# Shaping a minibinder against a Bacteroidia C_GCAxxG_C_C family protein

Our starting design was a 77-residue helical minibinder, and it could not be placed on its target with any certainty. That target was a C_GCAxxG_C_C family protein from Bacteroidia. Every structure and binding effect described here was inferred by computation, and none was measured.

The target sequence: MSFFHKRSKAETALKCFHKPPGYYNCAQAVFKAFQEEFDISNERIAEFAKYGNGKAEKGYCGAYYAAKELLKDQPELLKEFQTLFQEKSEYLTCFDIRFNYTMSCKNLVRLSSDLLEKLVPVEDAKK

The starting binder: GKEEFIEILEEYKSEEVEEYYGDFVEFFESLENGSVFSDENTRNYIEKLLDILVEKNEEYRELKEEIMSAIDEYLSQ

A script chose the substitutions, and each mutant was compared with its parent, meaning the best design up to that point. Substitutions always refer to the binder.

## 1. Asp23Met

We begin in the binder's second helix, where Asp23Met was predicted to weaken binding. A short, charged side chain became a longer, hydrophobic one. Neither design had a reliable placement on the target, so contacts could not explain the loss. Asp23 stayed.

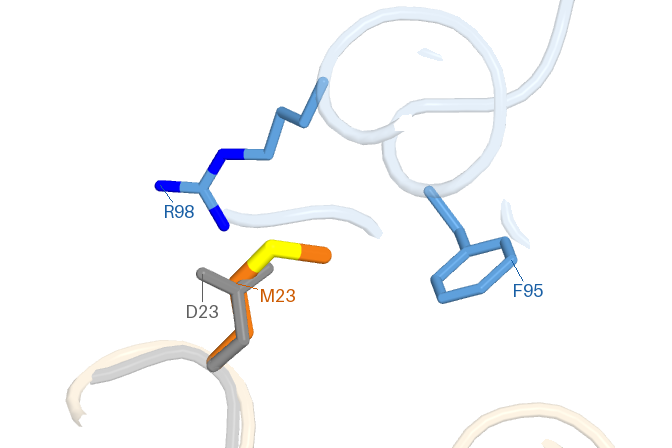
Asp23Met near target Phe95 and Arg98, with the old binder laid onto the new pose, the old side chain in gray, the new one in orange and target residues in blue. The close-ups each come from a single predicted structure, whose polar contacts are dashed; only those that persist from model to model count as bonds in the text.

## 2. Glu18Trp

Glu18Trp, in the same helix, left predicted binding about the same. Trading an acid for a large aromatic ring was a drastic chemical change, but the binder still had no settled position, and the substitution was dropped.

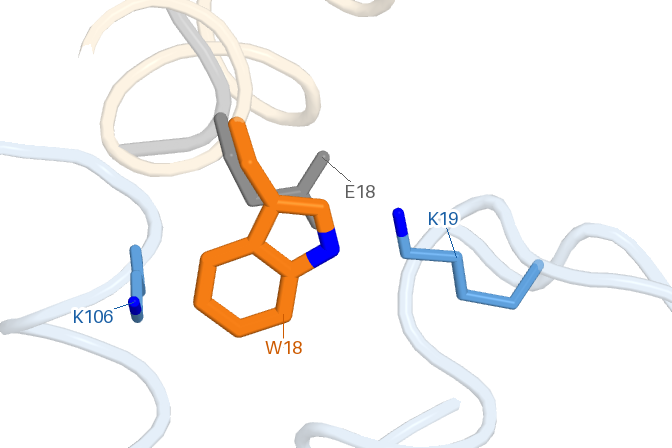
Glu18Trp with target Lys19 and Lys106.

## 3. Leu49Met

In the third helix, Leu49Met had an essentially neutral predicted effect. Methionine kept the position hydrophobic while making the side chain more flexible. With no trustworthy interface before or after, there were no contacts to compare, and the starting design remained the parent.

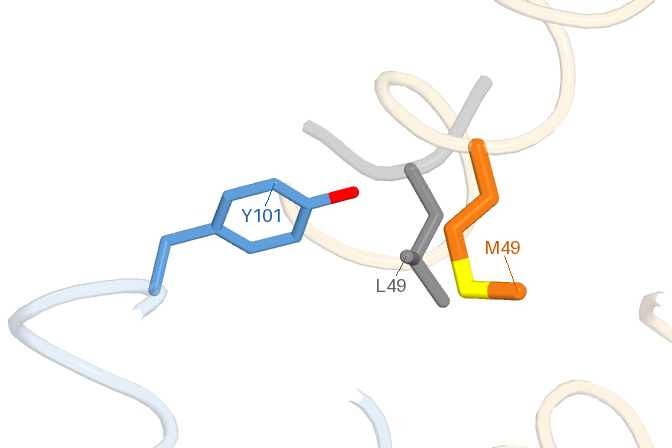
Leu49Met with target Tyr101.

## 4. Val36Ala and Lys48Arg

This mutant combined Val36Ala, in a loop, with Lys48Arg, in the third helix, and it was a better predicted binder. Now we had a defined interface to look at. Binder Ala36 made a backbone-to-backbone hydrogen bond with target Asn53 and rested against Gly54 in the same target loop. Binder Arg48 hydrogen-bonded to the backbone of target Phe99.

The smaller alanine may have let the loops approach each other, and arginine's guanidinium group is well suited to backbone carbonyls. Because the substitutions arrived together, neither could take the credit alone. Both were carried forward.

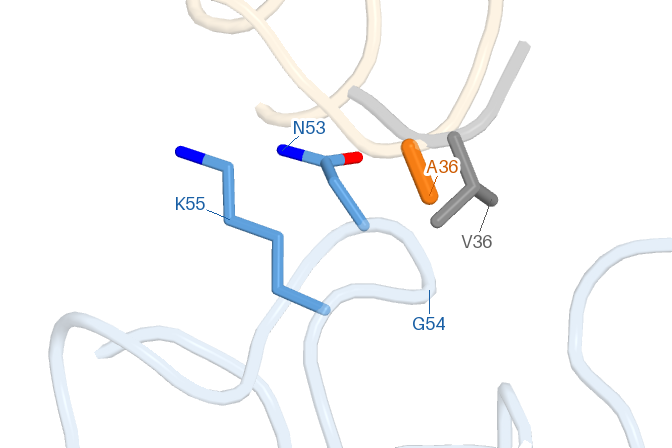
Val36Ala with target Asn53, Gly54 and Lys55.

## 5. Val25Ile

With Val25Ile in the second helix, predicted binding hardly moved. Valine and isoleucine both leaned on target His18, so the extra carbon found no new partner.

Elsewhere, the binder gained hydrogen bonds to target Asn53 and Lys55, while binder Tyr20 lost its packing against target Ser104, as did binder Phe37 against target Asn53. These shifts may have offset one another. The parent kept Val25.

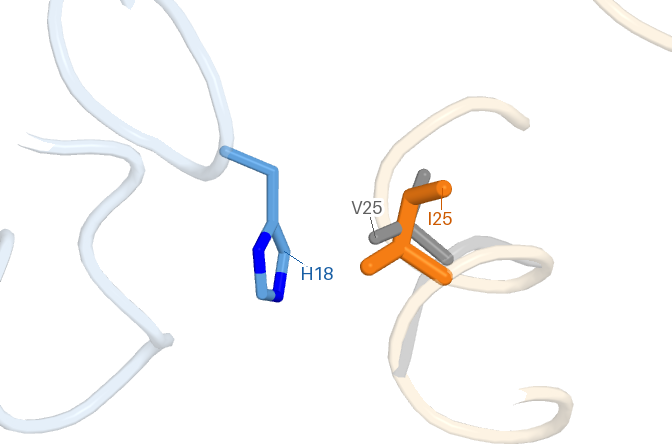
Val25Ile with target His18.

## 6. Tyr45Glu and Arg48Asp

Tyr45Glu and Arg48Asp put two acids on the third helix, and the modelled interface deteriorated. In the parent, Tyr45 lay against target Arg98 and Arg48 bonded to the backbone of target Phe99. The mutant could no longer be positioned reliably at all.

You might have expected an acid to suit a nearby arginine. But glutamate lacks tyrosine's flat packing surface, and aspartate's charged side chain cannot donate a hydrogen bond to a carbonyl. Either loss could have mattered, and both substitutions were discarded.

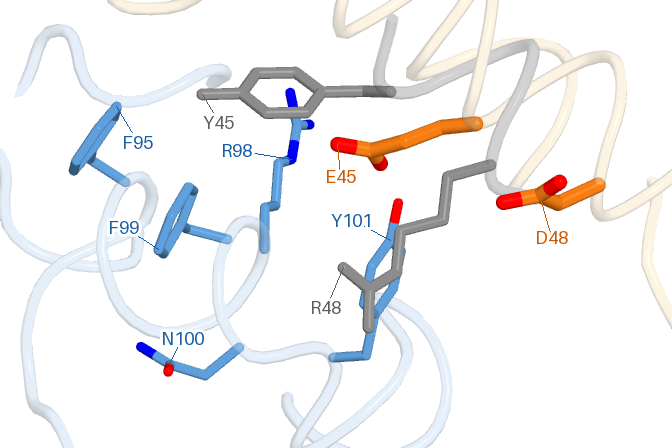
Tyr45Glu and Arg48Asp with target Phe95, Arg98, Phe99, Asn100 and Tyr101.

## 7. Tyr20Leu and Leu49Ile

Pairing Tyr20Leu in the second helix with Leu49Ile in the third made no appreciable difference to predicted binding. Both original residues had contacted target Tyr101, and the binder's tyrosine had also reached target Ser104. In the mutant, Leu20 had no consistent partner and Ile49 only grazed target Tyr101.

Other binder residues may have compensated: Glu19 settled against target Lys106, Asp23 bonded to that lysine's backbone, and Phe27 met target Cys105. Neither substitution was kept.

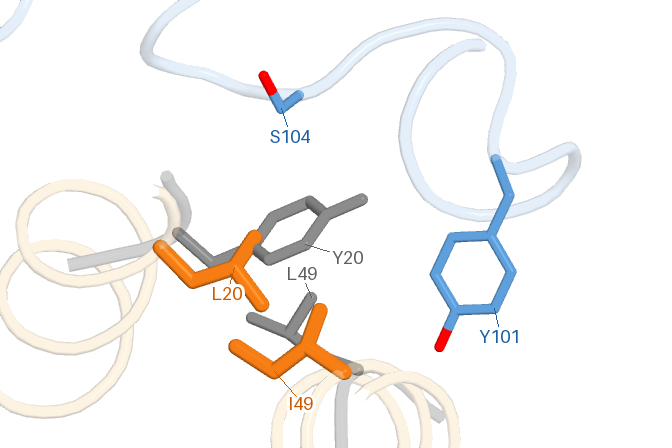
Tyr20Leu and Leu49Ile with target Tyr101 and Ser104.

## 8. Asp23Asn

Asp23Asn removed a charge from the second helix while preserving the side chain's shape, and predicted binding held level. Like aspartate, asparagine sat against target Cys105 and hydrogen-bonded to its backbone, although it no longer lay against target Ser104.

Binder Glu19 lost its salt bridge to target Lys106, while binder Asn33 and Tyr45 picked up contacts with target Lys55 and Phe99, respectively. A compact hydrogen-bonding group may have mattered more here than charge, which would also fit methionine's poorer showing. Asp23 was retained.

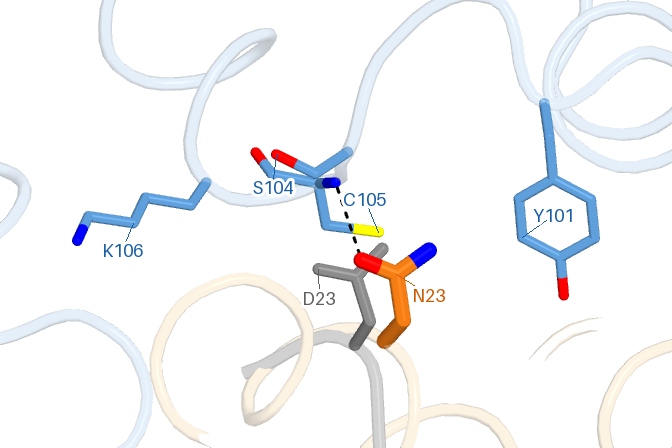
Asp23Asn with target Tyr101, Ser104, Cys105 and Lys106.

## 9. Ser30Gly

Ser30Gly, further along the second helix, was predicted to strengthen binding greatly. Little changed at the position itself, since serine and glycine each made only glancing contact with target Asn53.

The differences lay around it. Binder Asp23 gained a hydrogen bond to the backbone of target Lys106, binder Glu26 gained one to the backbone of target Asn53, and binder Phe27 came to rest on target Cys105. In exchange, binder Glu26 and Arg48 gave up bonds to the backbones of target Cys26 and Phe99, respectively, and binder Tyr20 left target Ser104.

Glycine usually costs a helix some stability, so why might it have helped? Perhaps removing the side chain, or freeing the backbone, let the helix seat itself better beside the target loop. This mutant became the parent.

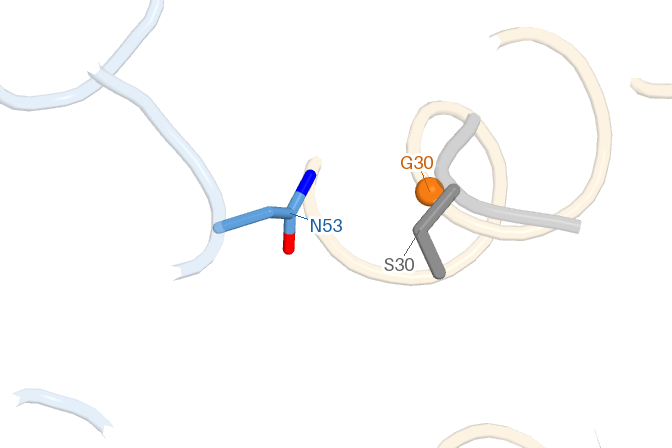
Ser30Gly with target Asn53.

## 10. Leu49Ile

Leu49Ile now came on its own, and its predicted effect was negative. Leucine had reached from the third helix to lie against target Tyr101, whereas isoleucine merely brushed it. A new contact between binder Phe37 and target Gly54 apparently did not make up the difference.

Isoleucine branches closer to the backbone, which may have fitted the tyrosine less well. The earlier, neutral mutant containing it had a different parent and a second substitution, and its gains elsewhere may have hidden the cost. Leu49 stayed.

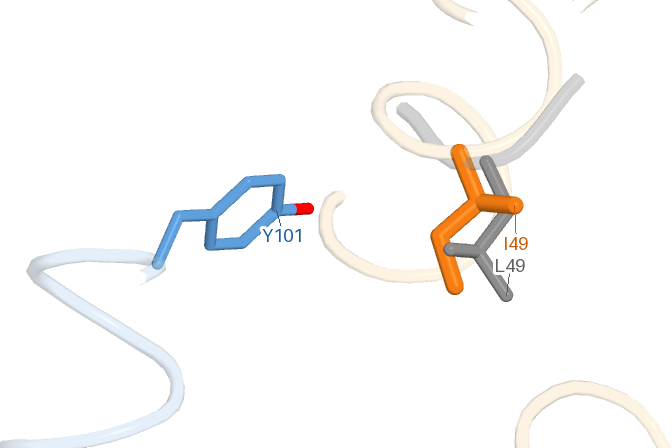
Leu49Ile with target Tyr101.

## 11. Val25Ile

Val25Ile returned, this time in the parent carrying Gly30, and predicted binding was weaker. Both side chains again rested on target His18, so the contacts offered no explanation. Notice, though, that the same substitution had been neutral before: its effect depended on the design around it. It was not adopted.

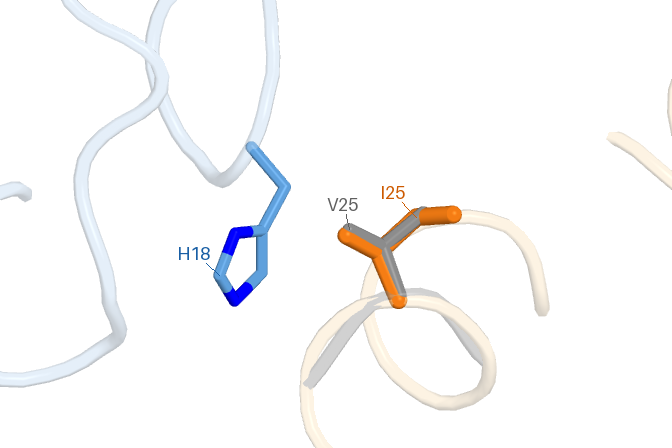
Val25Ile beside target His18.

## 12. Tyr20Met

Tyr20Met, in the second helix, gave a poorer predicted binder. In this parent the tyrosine only skimmed target Tyr101, and methionine kept no lasting contact with the target. So small a loss hardly explained the outcome, especially as leucine had been tolerated here in an earlier double mutant. The parent kept Tyr20.

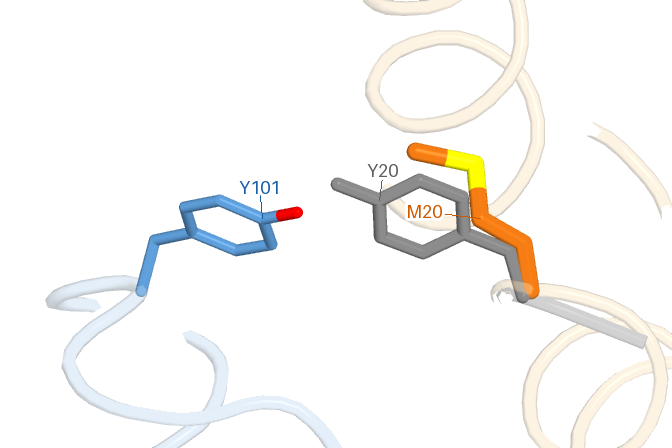
Tyr20Met with target Tyr101.

## 13. Glu18Asp and Leu49Ile

When Glu18Asp in the second helix accompanied Leu49Ile in the third, the modelled interface deteriorated sharply. Aspartate preserved glutamate's salt bridge to target Lys19. Binder Ile49 again made only faint contact with target Tyr101, and binder Arg48 lost the hydrogen bond it made in this parent to the backbone of target Arg98.

Leu49Ile alone had cost less in the same parent, which suggested that shortening the acid added a penalty, at least in this combination. Holding the salt bridge with less reach may have shifted the binder. Neither substitution went forward.

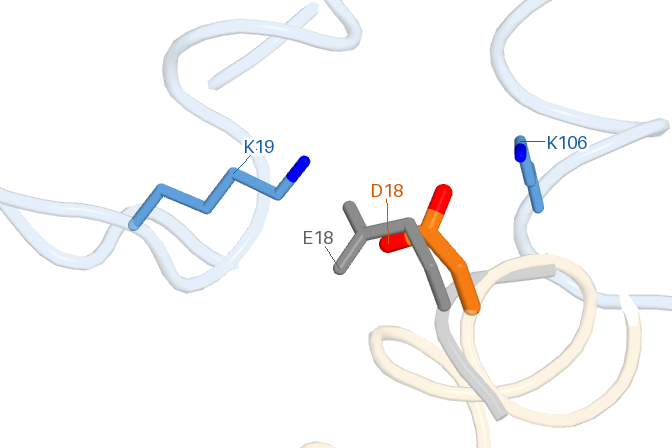
Glu18Asp with target Lys19 and Lys106.

## 14. Tyr21Arg

Tyr21Arg, also in the second helix, was predicted to weaken binding severely. Old and new side chains alike had only marginal contact with target His18. Further away, binder Asp23 and Arg48 lost their bonds to the backbones of target Lys106 and Arg98, respectively, and binder Leu49 came off target Tyr101 as binder Tyr45 moved onto it.

A positive charge may have been unwelcome in the neighborhood of target Lys19, or the ring may have supported the binder's own helices. Tyr21 was retained.

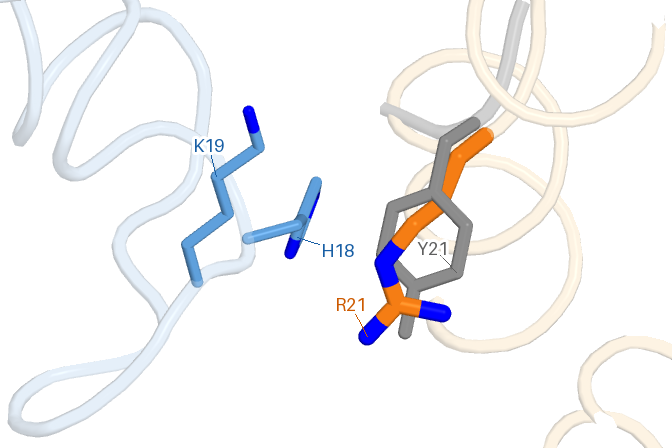
Tyr21Arg with target His18 and Lys19.

## 15. Glu29Phe

Glu29Phe placed an aromatic ring on the second helix, and the predicted effect was negative. Glutamate had just reached target Asn53; phenylalanine brushed both that residue and target His18 without settling against either. Meanwhile, the backbone of binder Gly34 lost its hydrogen bond to target Lys55. The added hydrophobic bulk seemed to find no useful home, and Glu29 stayed.

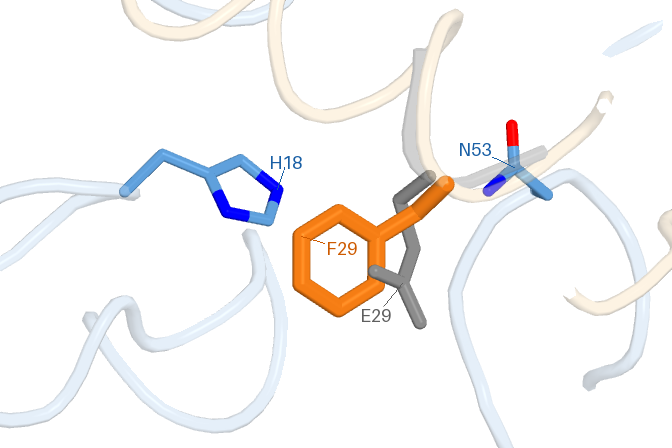
Glu29Phe with target His18 and Asn53.

## 16. Tyr21Leu

With Tyr21Leu in the second helix, predicted binding was weaker. Leucine gave up tyrosine's light contact with target His18. Binder Leu49 again lost its hold on target Tyr101, although binder Phe37 gained contact with target Gly54.

Leucine is uncharged, so charge alone could not account for both results at this position. Each replacement disturbed binder Leu49, suggesting that the tyrosine helped to position the third helix. The parent was unchanged.

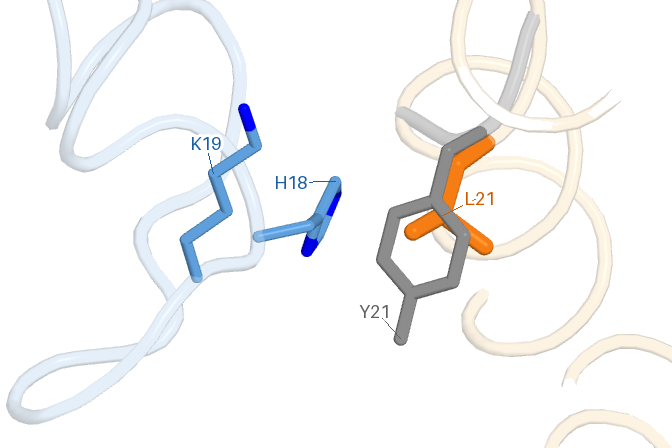
Tyr21Leu with target His18 and Lys19.

## 17. Phe37Leu

Phe37Leu, in the binder's loop, produced a much poorer predicted binder. Phenylalanine had spanned Asn53 in a target loop and Cys94, Phe95 and Arg98 in a target helix. Leucine held on to target Phe95 and Arg98 but lost Asn53 and Cys94.

Binder Tyr45 gained contact with target Phe99, apparently too little to compensate. Being hydrophobic did not seem sufficient here; bridging these parts of the target probably took the breadth of the ring. Phe37 stayed.

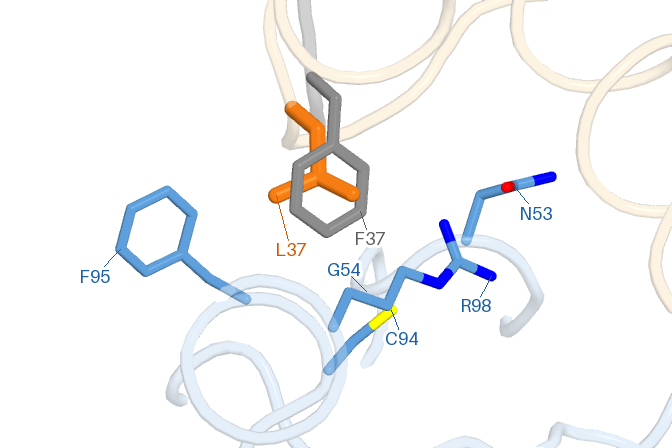
Phe37Leu with target Asn53, Gly54, Cys94, Phe95 and Arg98.

## What this target wants from a binder

The best design overall was mutant 9, carrying Ser30Gly, Val36Ala and Lys48Arg. Its predicted binding was far stronger than the starting design's, and its interface was modelled with confidence.

Its sequence: GKEEFIEILEEYKSEEVEEYYGDFVEFFEGLENGSAFSDENTRNYIERLLDILVEKNEEYRELKEEIMSAIDEYLSQ

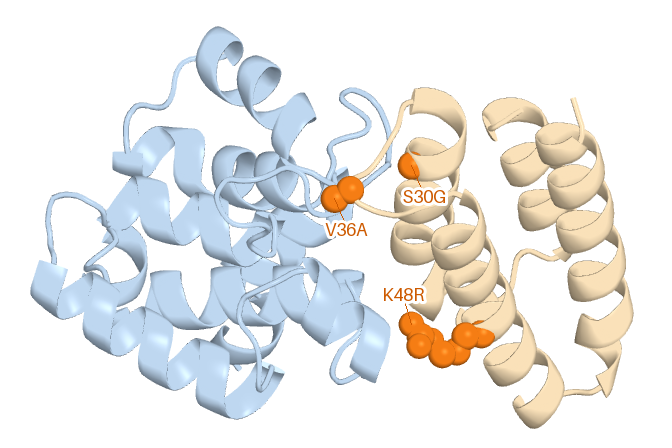
The whole final complex, with the target in pale blue, the binder in pale orange and the side chains that differ from the start as orange spheres.

So what should we take away? Along the binder's second helix, the predictions favored well-placed polar groups with hydrophobic support. Binder Glu18 and Glu19 formed salt bridges with target Lys19 and Lys106, respectively. The compact binder Asp23 bonded to the backbone of target Cys105 and Lys106, and binder Glu26 to target His18 and Asn53. Beside them, binder Val25 rested on target His18, and binder Phe27 on target Arg98 and Cys105.

Around the target loop from Asn53 to Lys55, the models favored small residues: glycine at binder position 30, with binder Gly34 and Ala36 bonding through their backbones. Next door, binder position 37 did much better with phenylalanine's broad ring than with leucine. On the third helix, the favored arrangement had binder Tyr45 against target Arg98, binder Arg48 bonded to that residue's backbone, and binder Arg48, Leu49 and Ile52 gathered on target Tyr101.

The predictions argued against putting acids at binder positions 45 and 48 together, adding hydrophobic bulk at 23 or 29, or replacing Tyr21, however little of the target it touched. In the best design they also disfavored Tyr20Met and even conservative changes: Val25Ile, and Leu49Ile, particularly alongside Glu18Asp. For predicted binding to this target, the length and shape of a side chain mattered as well as its chemical class.